# Side-chain swaps in an antibody Fv modelled against mycoredoxin

Target, a bacterial mycoredoxin: MIKMYTTSWCPDCVAAKTALKKKGLEFEEIDIEQTEGAAEYVMSVNGGRRSVPTLVYQGDAVSLSNFSRAKLDAYLEKHGLQGA

Starting Fv, numbered sequentially along each chain: VH: EVQLQESGPSLVKPSQTLSLTCSVTGDSVTSNSWSWIRKFPGNKLEYMGYIFISGSTLYHPSLKSRISITRDTSKNQYYLQLNSVTTEDTATYYCARSLGDYWGQGTSVTVSS VL: DIVLTQSPATLSVTPGDSVSLSCRASQSIYRFLHWYQQKSHESPRLLIKYASRLESGIPSRFSGSGSGTDFTLSINSVETEDFGMYFCQQDNKSPLTFGGGTKLEIK

Backbone model:
């Protein structure tokens, strides 16, 4: 299950969610402002930045801030998740 | 219910190492992230560094060569070590949970010959 | 480093006045801005997280607003226990930084 660390006000997060939904991929959303420890986790995997959206799959975290479909596609290809 | 208390020397000589302990009750040092913050004369606050749940650390770049933050699960404590201190390290030192939802009472440290 | 500039440095008011404290960031920190209060001889106390979320136990006369680079802490009808120092702090990226503070004092 893909996890996406997000905020409610983040345009890149909306773009990433929309792109995943269009590919038919399921994911769990984690709002870093609502979930205790989530923002700190995002900082720990992004070199001290609270970069959203951050995707995690099988322990592999990537920031998709400044979202592009190319960034998402590269990550999905890495994990064999290119559309169900 | 979560309480933090700093302990350590109040006076350290220049070029020595400052060592402080934060004792935590009401929470586990491995269940959260923890920070050290200091307040200089003149009310300037500085985040010195952070230890995450994973045990990895993030230090202020100006301190990176001489700071160490560690923890001891069995004692439920975490520590600050600051090497090669100068008079400019004179400050009140605080431990804090996460980014600062709980703070210790602070401990005043003077660096003087 | 992200510089947070707080203004004014000192704000003298009478209890019952409503006030606004400013914090300006040198670059966008989105909503990753938090407000602390520190009274004499006390540790800092977290008031507001993420620009506008009031912490549990903090009186509702405190509120925060802003995003990007311009942030405001508002106190509606200042009470005598509100006098002290107020700091903004960002955690958008390392190093984590504080503003220089605003002293709220009795007129």
């Amino acid at each position: 299950m893909i996890k996406m660390y997000t905020t409610s006000w983040c345009p890149d997060c909306v773009a990433a969610k929309t792109a995943l939904k269009k590919k038919g991929l399921e994911f769990e959303e984690i709002d870093i402002e609502q979930t205790e420890g989530a923002a700190e986790y995002v900082m720990s995997v992004n070199g001290g930045r609270r970069s959203v959206p951050t995707l995690v799959y099988q322990g592999d975290a990537v920031s998709l801030s400044n979202f592009s479909r190319a960034k998402l596609d590269a990550y999905l290809e890495k994990h064999g998740l290119q559309g169900a | 219910e979560v309480q933090l208390q700093e302990s350590g020397p109040s006076l350290v000589k220049p070029s020595q190492t400052l060592s402080l302990t934060c004792s935590v009750t009401g929470d586990s040092v491995t269940s959260n992230s923890w920070s050290w913050i200091r307040k200089f004369p003149g009310n300037k606050l500085e985040y010195m560094g952070y230890i995450f749940i994973s045990g990895s650390t993030l230090y202020h770049p100006s301190l990176k060569s001489r700071i160490s933050i560690t923890r001891d699960t069995s004692k439920n404590q975490y520590y600050l070590q600051l090497n090669s201190v100068t008079t400019e390290d004179t400050a009140t030192y605080y431990c804090a949970r996460s980014l600062g939802d709980y703070w210790g009472q602070g401990t005043s440290v003077t660096v003087s010959s | 480093d992200i510089v947070l500039t707080q203004s004014p440095a000192t704000l003298s008011v009478t209890p019952g006045d409503s006030v606004s404290l400013s914090c300006r960031a040198s670059q966008s920190i989105y909503r990753f801005l938090h407000w602390y209060q520190q009274k004499s001889h006390e540790s800092p106390r977290l008031l507001i997280k993420y620009a506008s979320r009031l912490e549990s136990g903090i009186p509702s006369r405190f509120s925060g607003s802003g995003s990007g680079t311009d942030f405001t802490l508002s106190i509606n009808s200042v009470e005598t226990e509100d006098f002290g120092m107020y700091f903004c702090q960002q955690d958008n990226k390392s190093p984590l930084t504080f503003g220089g503070g605003t002293k709220l004092e009795i007129k």

All structures and outcomes described here were computed, and none was tested experimentally.

## Mutant 1

VL R53S was inferior to the parent sequence by the score. In CDR-L2, the arginine had rested against target E33 and hydrogen-bonded to its backbone. The mutant could not be placed reliably, but serine was probably too short to replace a long, positive side chain beside this glutamate.

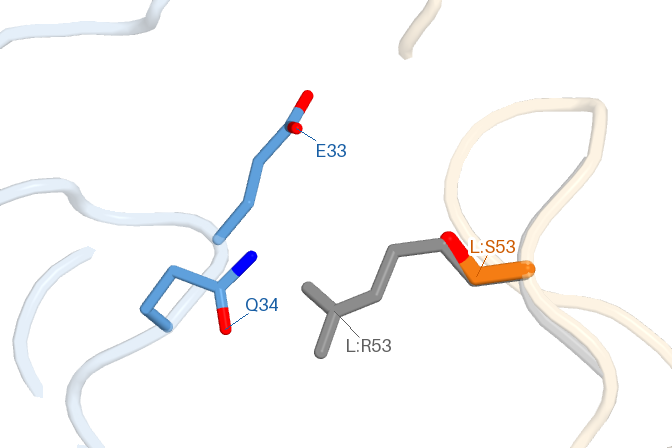
VL R53S near target E33 and Q34, overlaid on the parent pose, with the old side chain gray, the new one orange and target residues blue. Each close-up shows one of several predicted models, with close polar atoms joined by dashes; a bond that most other predictions lack is treated as absent in the text.

## Mutant 2

VH L99Q + VL R31M + VL S94T was predicted to impair binding. VH L99 had grazed target E40 and R50, VL R31 had leaned on target W9, and VL S94 had met target G48 through packing and a backbone hydrogen bond. No dependable pose emerged to show which swap mattered.

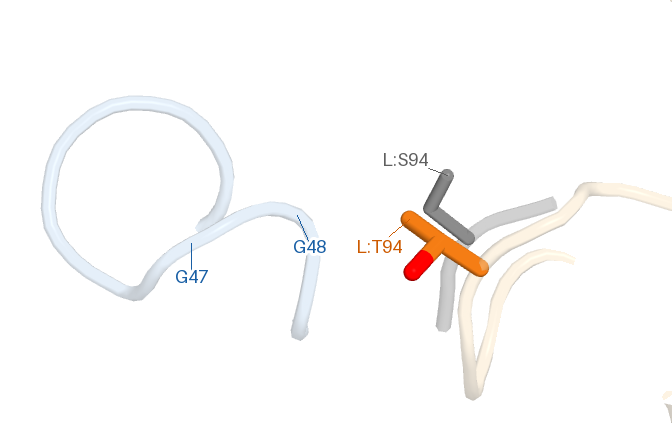
VL S94T near target G47 and G48, overlaid on the parent pose.

## Mutant 3

VL Y30H + VL N92T + VL K93Q left the score essentially unchanged. VL H30 lay against target W9 as tyrosine had, and VL T92 retained the main-chain hydrogen bond to target R50. VL Q93 kept the packing on target R49 and added a hydrogen bond, without net benefit. The parent sequence was retained.

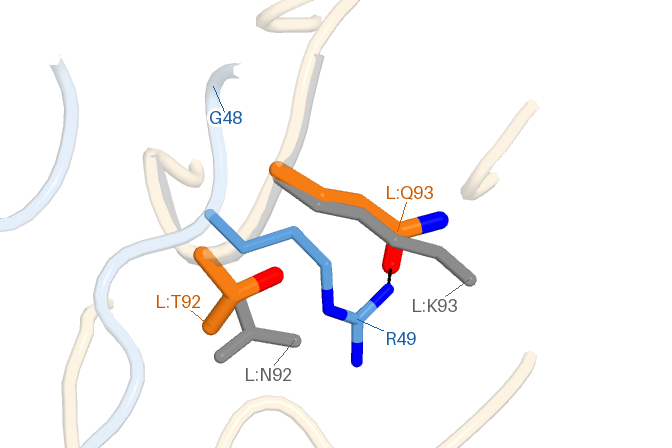
VL N92T + VL K93Q beside target G48 and R49.

## Mutant 4

With VH R97Y + VL F32H + VL N92E, the modelled interface deteriorated. VH R97 had only brushed target E36, whereas VL F32, in CDR-L1, had packed against target W9, I32 and R50. VL N92 had bonded to the last of these through its backbone. A smaller, more polar ring may have suited that patch poorly, although the mutant's pose was uncertain.

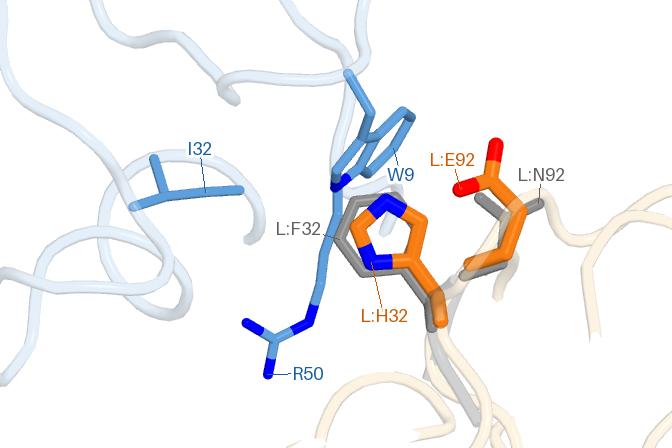
VL F32H + VL N92E near target W9, I32 and R50, overlaid on the parent pose.

## Mutant 5

VH R97H + VL N92P + VL K93W was expected to reduce affinity. The swaps removed an arginine near target E36 and altered the CDR-L3 stretch along target R49 and R50. Proline lacks an amide hydrogen and restricts the main chain, so it may have disturbed the backbone pairing. No reliable pose was available to confirm this.

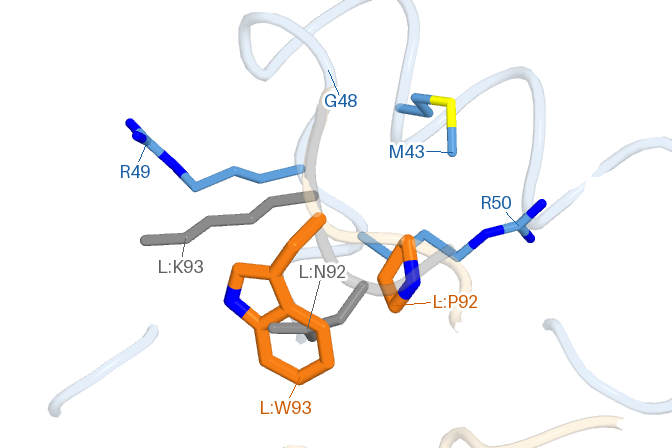
VL N92P + VL K93W near target M43, G48, R49 and R50, overlaid on the parent pose.

## Mutant 6

VH S33L + VL F32R + VL S94K proved inferior by the score, and its placement was unresolved. The two serines had fitted against target E40 and G48, respectively, where larger side chains might have been crowded. The arginine also replaced an aromatic ring with positive charge near target R50.

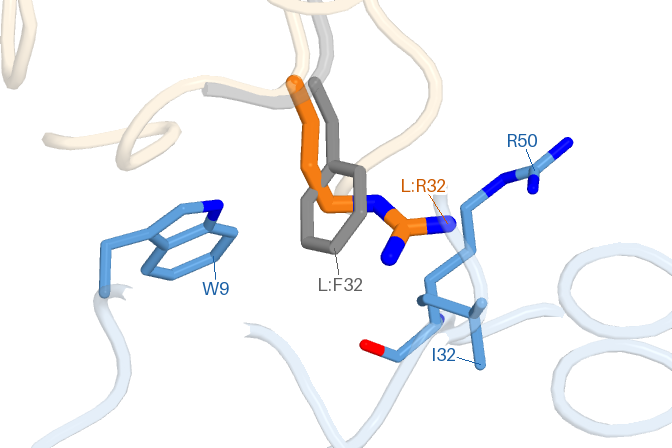
VL F32R near target W9, I32 and R50, overlaid on the parent pose.

## Mutant 7

For VH Y50F + VH L99Y + VL Y30T, the prediction was impaired binding. Both VH residues had made marginal contact with target E40, while VL Y30 had packed against target W9. Losing that ring was one possible cost, but the mutant's contacts could not be established.

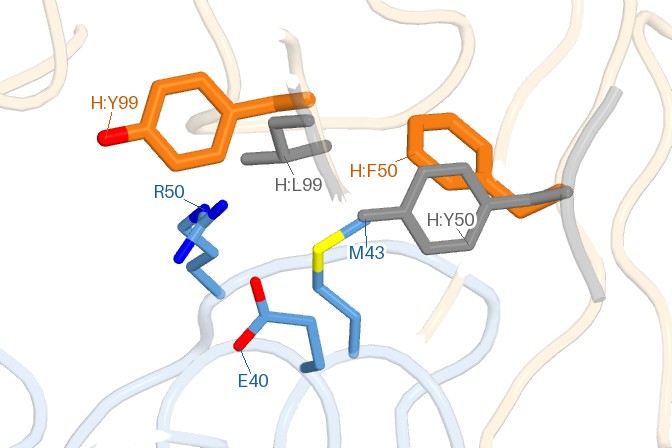
VH L99Y + VH Y50F near target E40, M43 and R50.

## Mutant 8

VH L58N + VL F32D + VL D91E caused the modelled interface to deteriorate. VH L58 had skimmed target M43 and G48, and VL D91 had held target R50 by a salt bridge, a backbone hydrogen bond and packing. Glutamate preserved the charge but lengthened the reach, while VL D32 offered no ring to target W9 and I32. Either might have hurt, but the pose was too doubtful to tell.

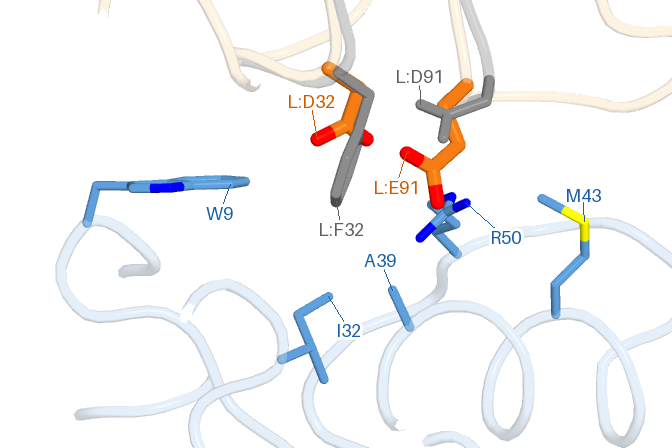
VL D91E + VL F32D near target W9, I32, A39, M43 and R50, overlaid on the parent pose.

## Mutant 9

VH S33Q + VH F52I + VL L96F was expected to reduce affinity. The original residues had faced one target helix, at E40, S44 and, faintly, M43, respectively. Reshaping all three may have spoiled the fit, though no trustworthy pose was obtained.

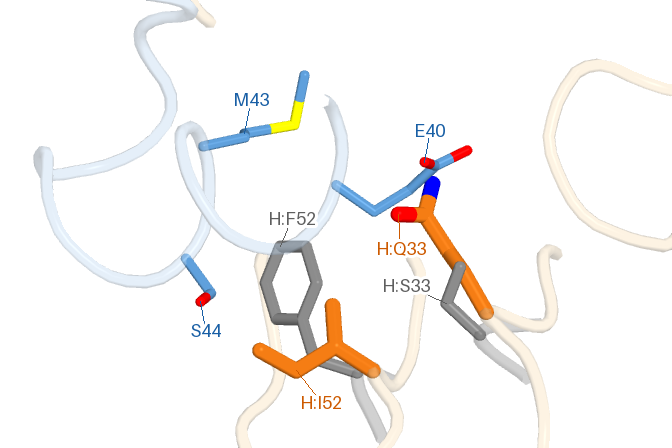
VH F52I + VH S33Q near target E40, M43 and S44, overlaid on the parent pose.

## Mutant 10

VL Y30H + VL F32W + VL N92T was predicted to improve binding greatly and became the parent sequence. VL W32 still packed against target W9 and R50, and it exchanged the contact with target I32 for a hydrogen bond to target E33. VL H30 and T92 preserved their predecessors' contacts, while VL D91 lost its packing on target R50.

Tryptophan combines a broad aromatic face with an NH donor, which plausibly suited this mixed aromatic and charged patch. Its two companion swaps had appeared in the neutral mutant 3, but alongside VL K93Q, so its contribution was suggested rather than isolated.

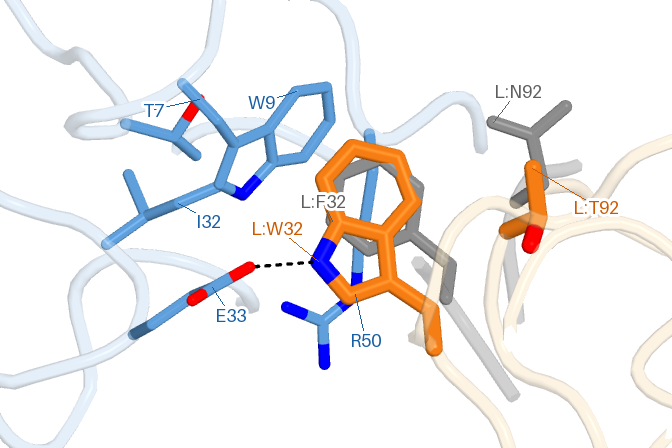
VL F32W + VL N92T beside target T7, W9, I32, E33 and R50.

## Mutant 11

VH Y50H + VH F52E + VH S56L was far inferior to the new parent sequence by the score. In CDR-H2, VH Y50 had made no persistent contact and VH S56 had just reached target S44, but VH F52 had covered target E40 and S44. Replacing that ring with an acid may have introduced repulsion, although the mutant could not be positioned with confidence.

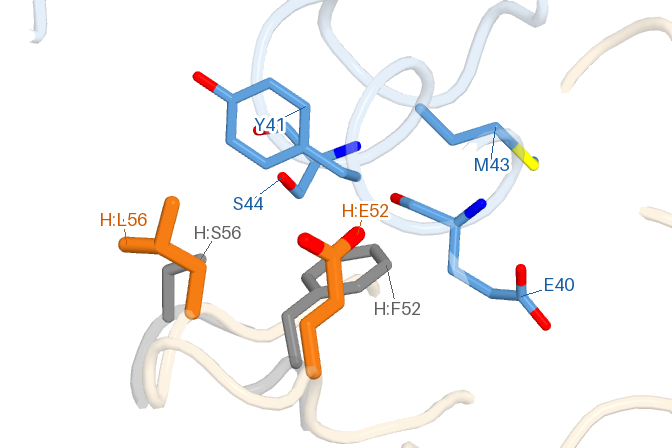
VH F52E + VH S56L near target E40, Y41, M43 and S44, overlaid on the parent pose.

## Mutant 12

VH L58Y + VH S98N + VL W32K was expected to reduce affinity sharply, and it yielded no credible pose. VH L58 had lightly touched target G47 and G48, and VH S98 had hydrogen-bonded to target E40. Lysine at VL 32 could in principle pair with target E33, but it lacked the flat surface that tryptophan had presented to target W9 and R50.

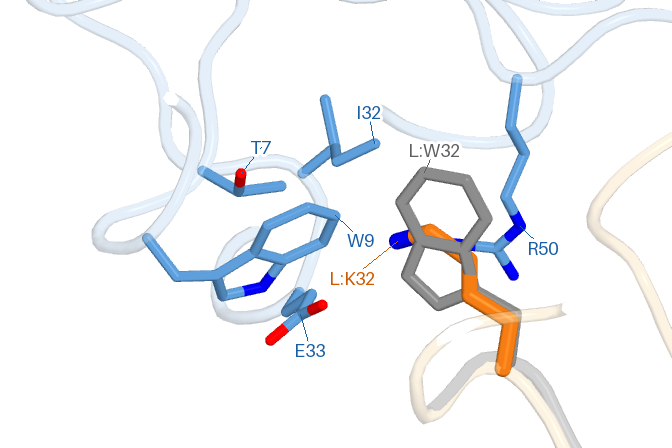
VL W32K near target T7, W9, I32, E33 and R50, overlaid on the parent pose.

## Mutant 13

VL K93R made no appreciable difference to predicted binding and was not carried forward. Like lysine, the arginine packed against target R49, and VL L96 gained contact with target M43. The close approach of like charges seen with lysine was no longer apparent, although the side chain remained positive.

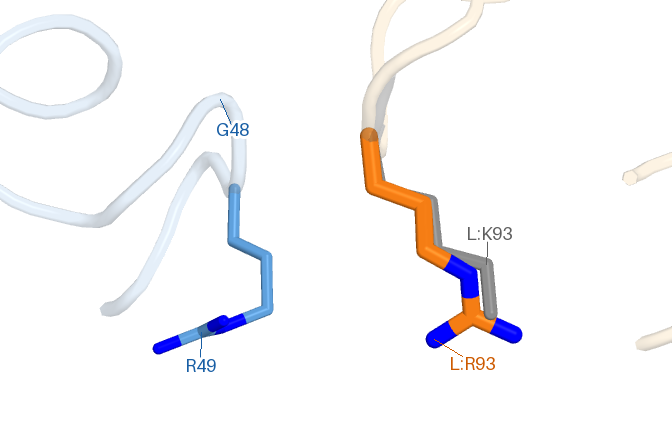
VL K93R beside target G48 and R49.

## Mutant 14

With VH N32H, the modelled interface improved, and this mutant became the parent sequence. The CDR-H1 asparagine had made no lasting contact, whereas histidine hydrogen-bonded to target E36. Elsewhere, VL L96 gained packing on target M43, and VL R31 lost a salt bridge to target E33. The single swap accounted for the gain, probably because the imidazole brought a donor within reach of the carboxylate.

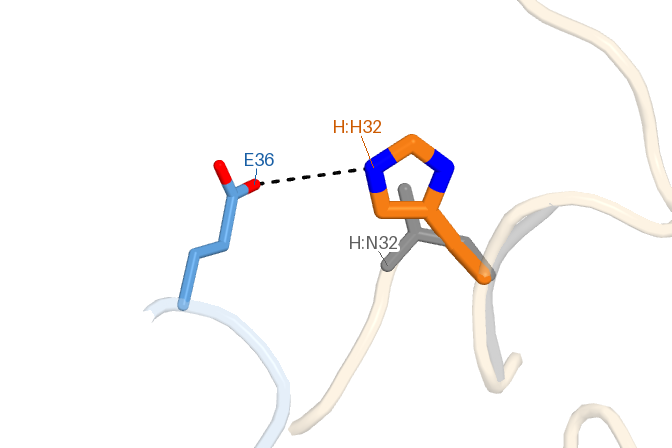
VH N32H beside target E36.

## Mutant 15

VH F52L + VH S98A + VL S94T was predicted to impair binding severely. VH L52 kept the contact with target E40 but not S44, and VH A98 gave up what had become a faint contact with target E40. VL T94 engaged target G48 just as serine had.

VH S33 and L99 also lost their packing on target E40, and VH R97 lost a salt bridge to target E36. New packing of VH H32 on target E36 and VH L58 on target M43 evidently did not compensate. The pattern suggested a looser hold on the target helix.

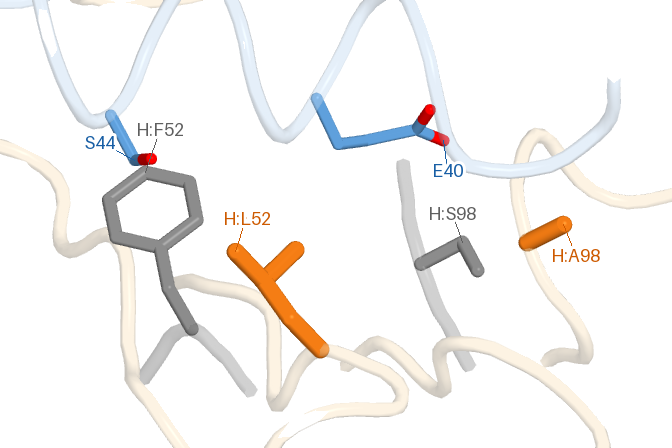
VH F52L + VH S98A beside target E40 and S44.

## Mutant 16

Under VH H32N + VL H30Y + VL R53Q, the modelled interface deteriorated markedly, with no well-defined pose. The first swap removed the histidine bonded to target E36, undoing the change in mutant 14. The second restored tyrosine near target W9, and the third replaced the arginine bonded to the backbone of target E33. Their separate costs remained unknown.

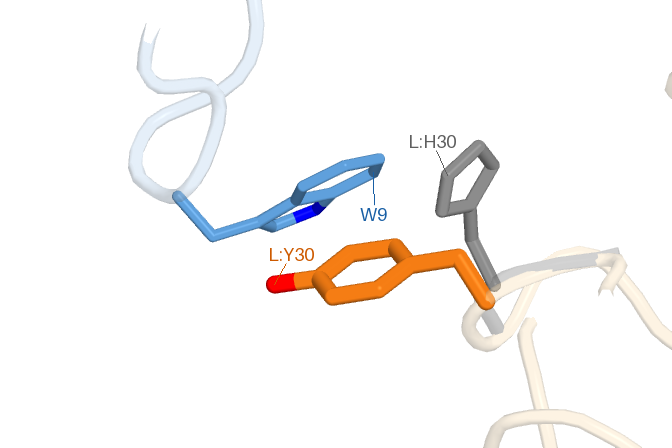
VL H30Y near target W9, overlaid on the parent pose.

## Mutant 17

VH L58I + VH L99F + VL K93Q was expected to enhance affinity and was carried forward. In CDR-H3, VH F99 packed against both target E40 and M43, where leucine had packed only against the glutamate. VH I58 remained peripheral, grazing target M43 as well as G47 and G48, and VL Q93 stayed against target R49. Packing of VL Y50 on target R50 and of VL L96 on target M43 was lost.

Aromatic contact with methionine and one less positive charge beside arginine were both plausible benefits, but no swap was isolated.

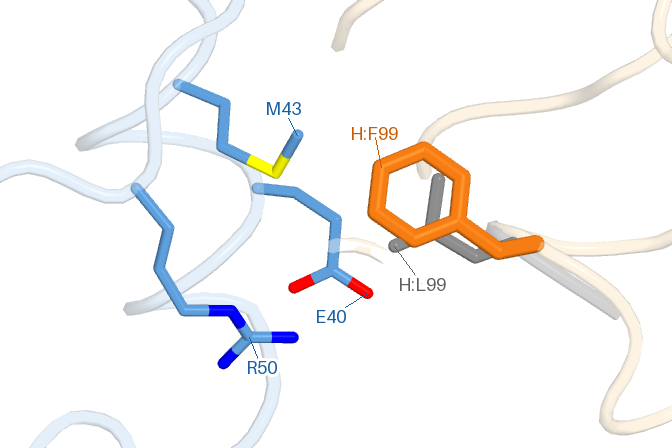
VH L99F beside target E40, M43 and R50.

## The best design and what the predictions favor

Mutant 17 was the best design, far superior to the starting Fv by the score, and its interface was modelled with confidence. It carried VH N32H + VH L58I + VH L99F + VL Y30H + VL F32W + VL N92T + VL K93Q.

Final sequence: VH: EVQLQESGPSLVKPSQTLSLTCSVTGDSVTSHSWSWIRKFPGNKLEYMGYIFISGSTIYHPSLKSRISITRDTSKNQYYLQLNSVTTEDTATYYCARSFGDYWGQGTSVTVSS VL: DIVLTQSPATLSVTPGDSVSLSCRASQSIHRWLHWYQQKSHESPRLLIKYASRLESGIPSRFSGSGSGTDFTLSINSVETEDFGMYFCQQDTQSPLTFGGGTKLEIK

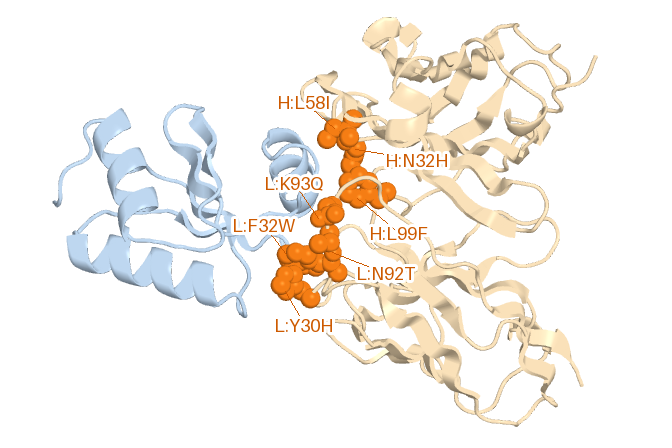
The final complex, with the target pale blue, the binder pale orange and side chains that differ from the start shown as orange spheres.

On the target's loops, the predictions favored rings at VL 30 and 32 against target W9, with tryptophan at VL 32 also donating a hydrogen bond to target E33. They favored keeping VL R53 at the backbone of target E33, and both VL D91 and Y50 as polar partners for target R50. VL 92 and 94 bonded through their main chains to target R50 and G48, while VL 93 accommodated lysine, arginine or glutamine against target R49.

Along the target's helix and the adjoining E36, the predictions favored VH H32 and R97 as partners for that acid, small serines at VH 33 and 98 beside target E40, and phenylalanines at VH 52 and 99 covering target E40, M43 and S44.

The clearest swap to avoid was shortening VL R53 to serine. Charged residues at VL 32, proline at VL 92, larger residues at VH 33 and loss of the VH 52 ring also accompanied poorer predicted binding, although each was tried only in combination.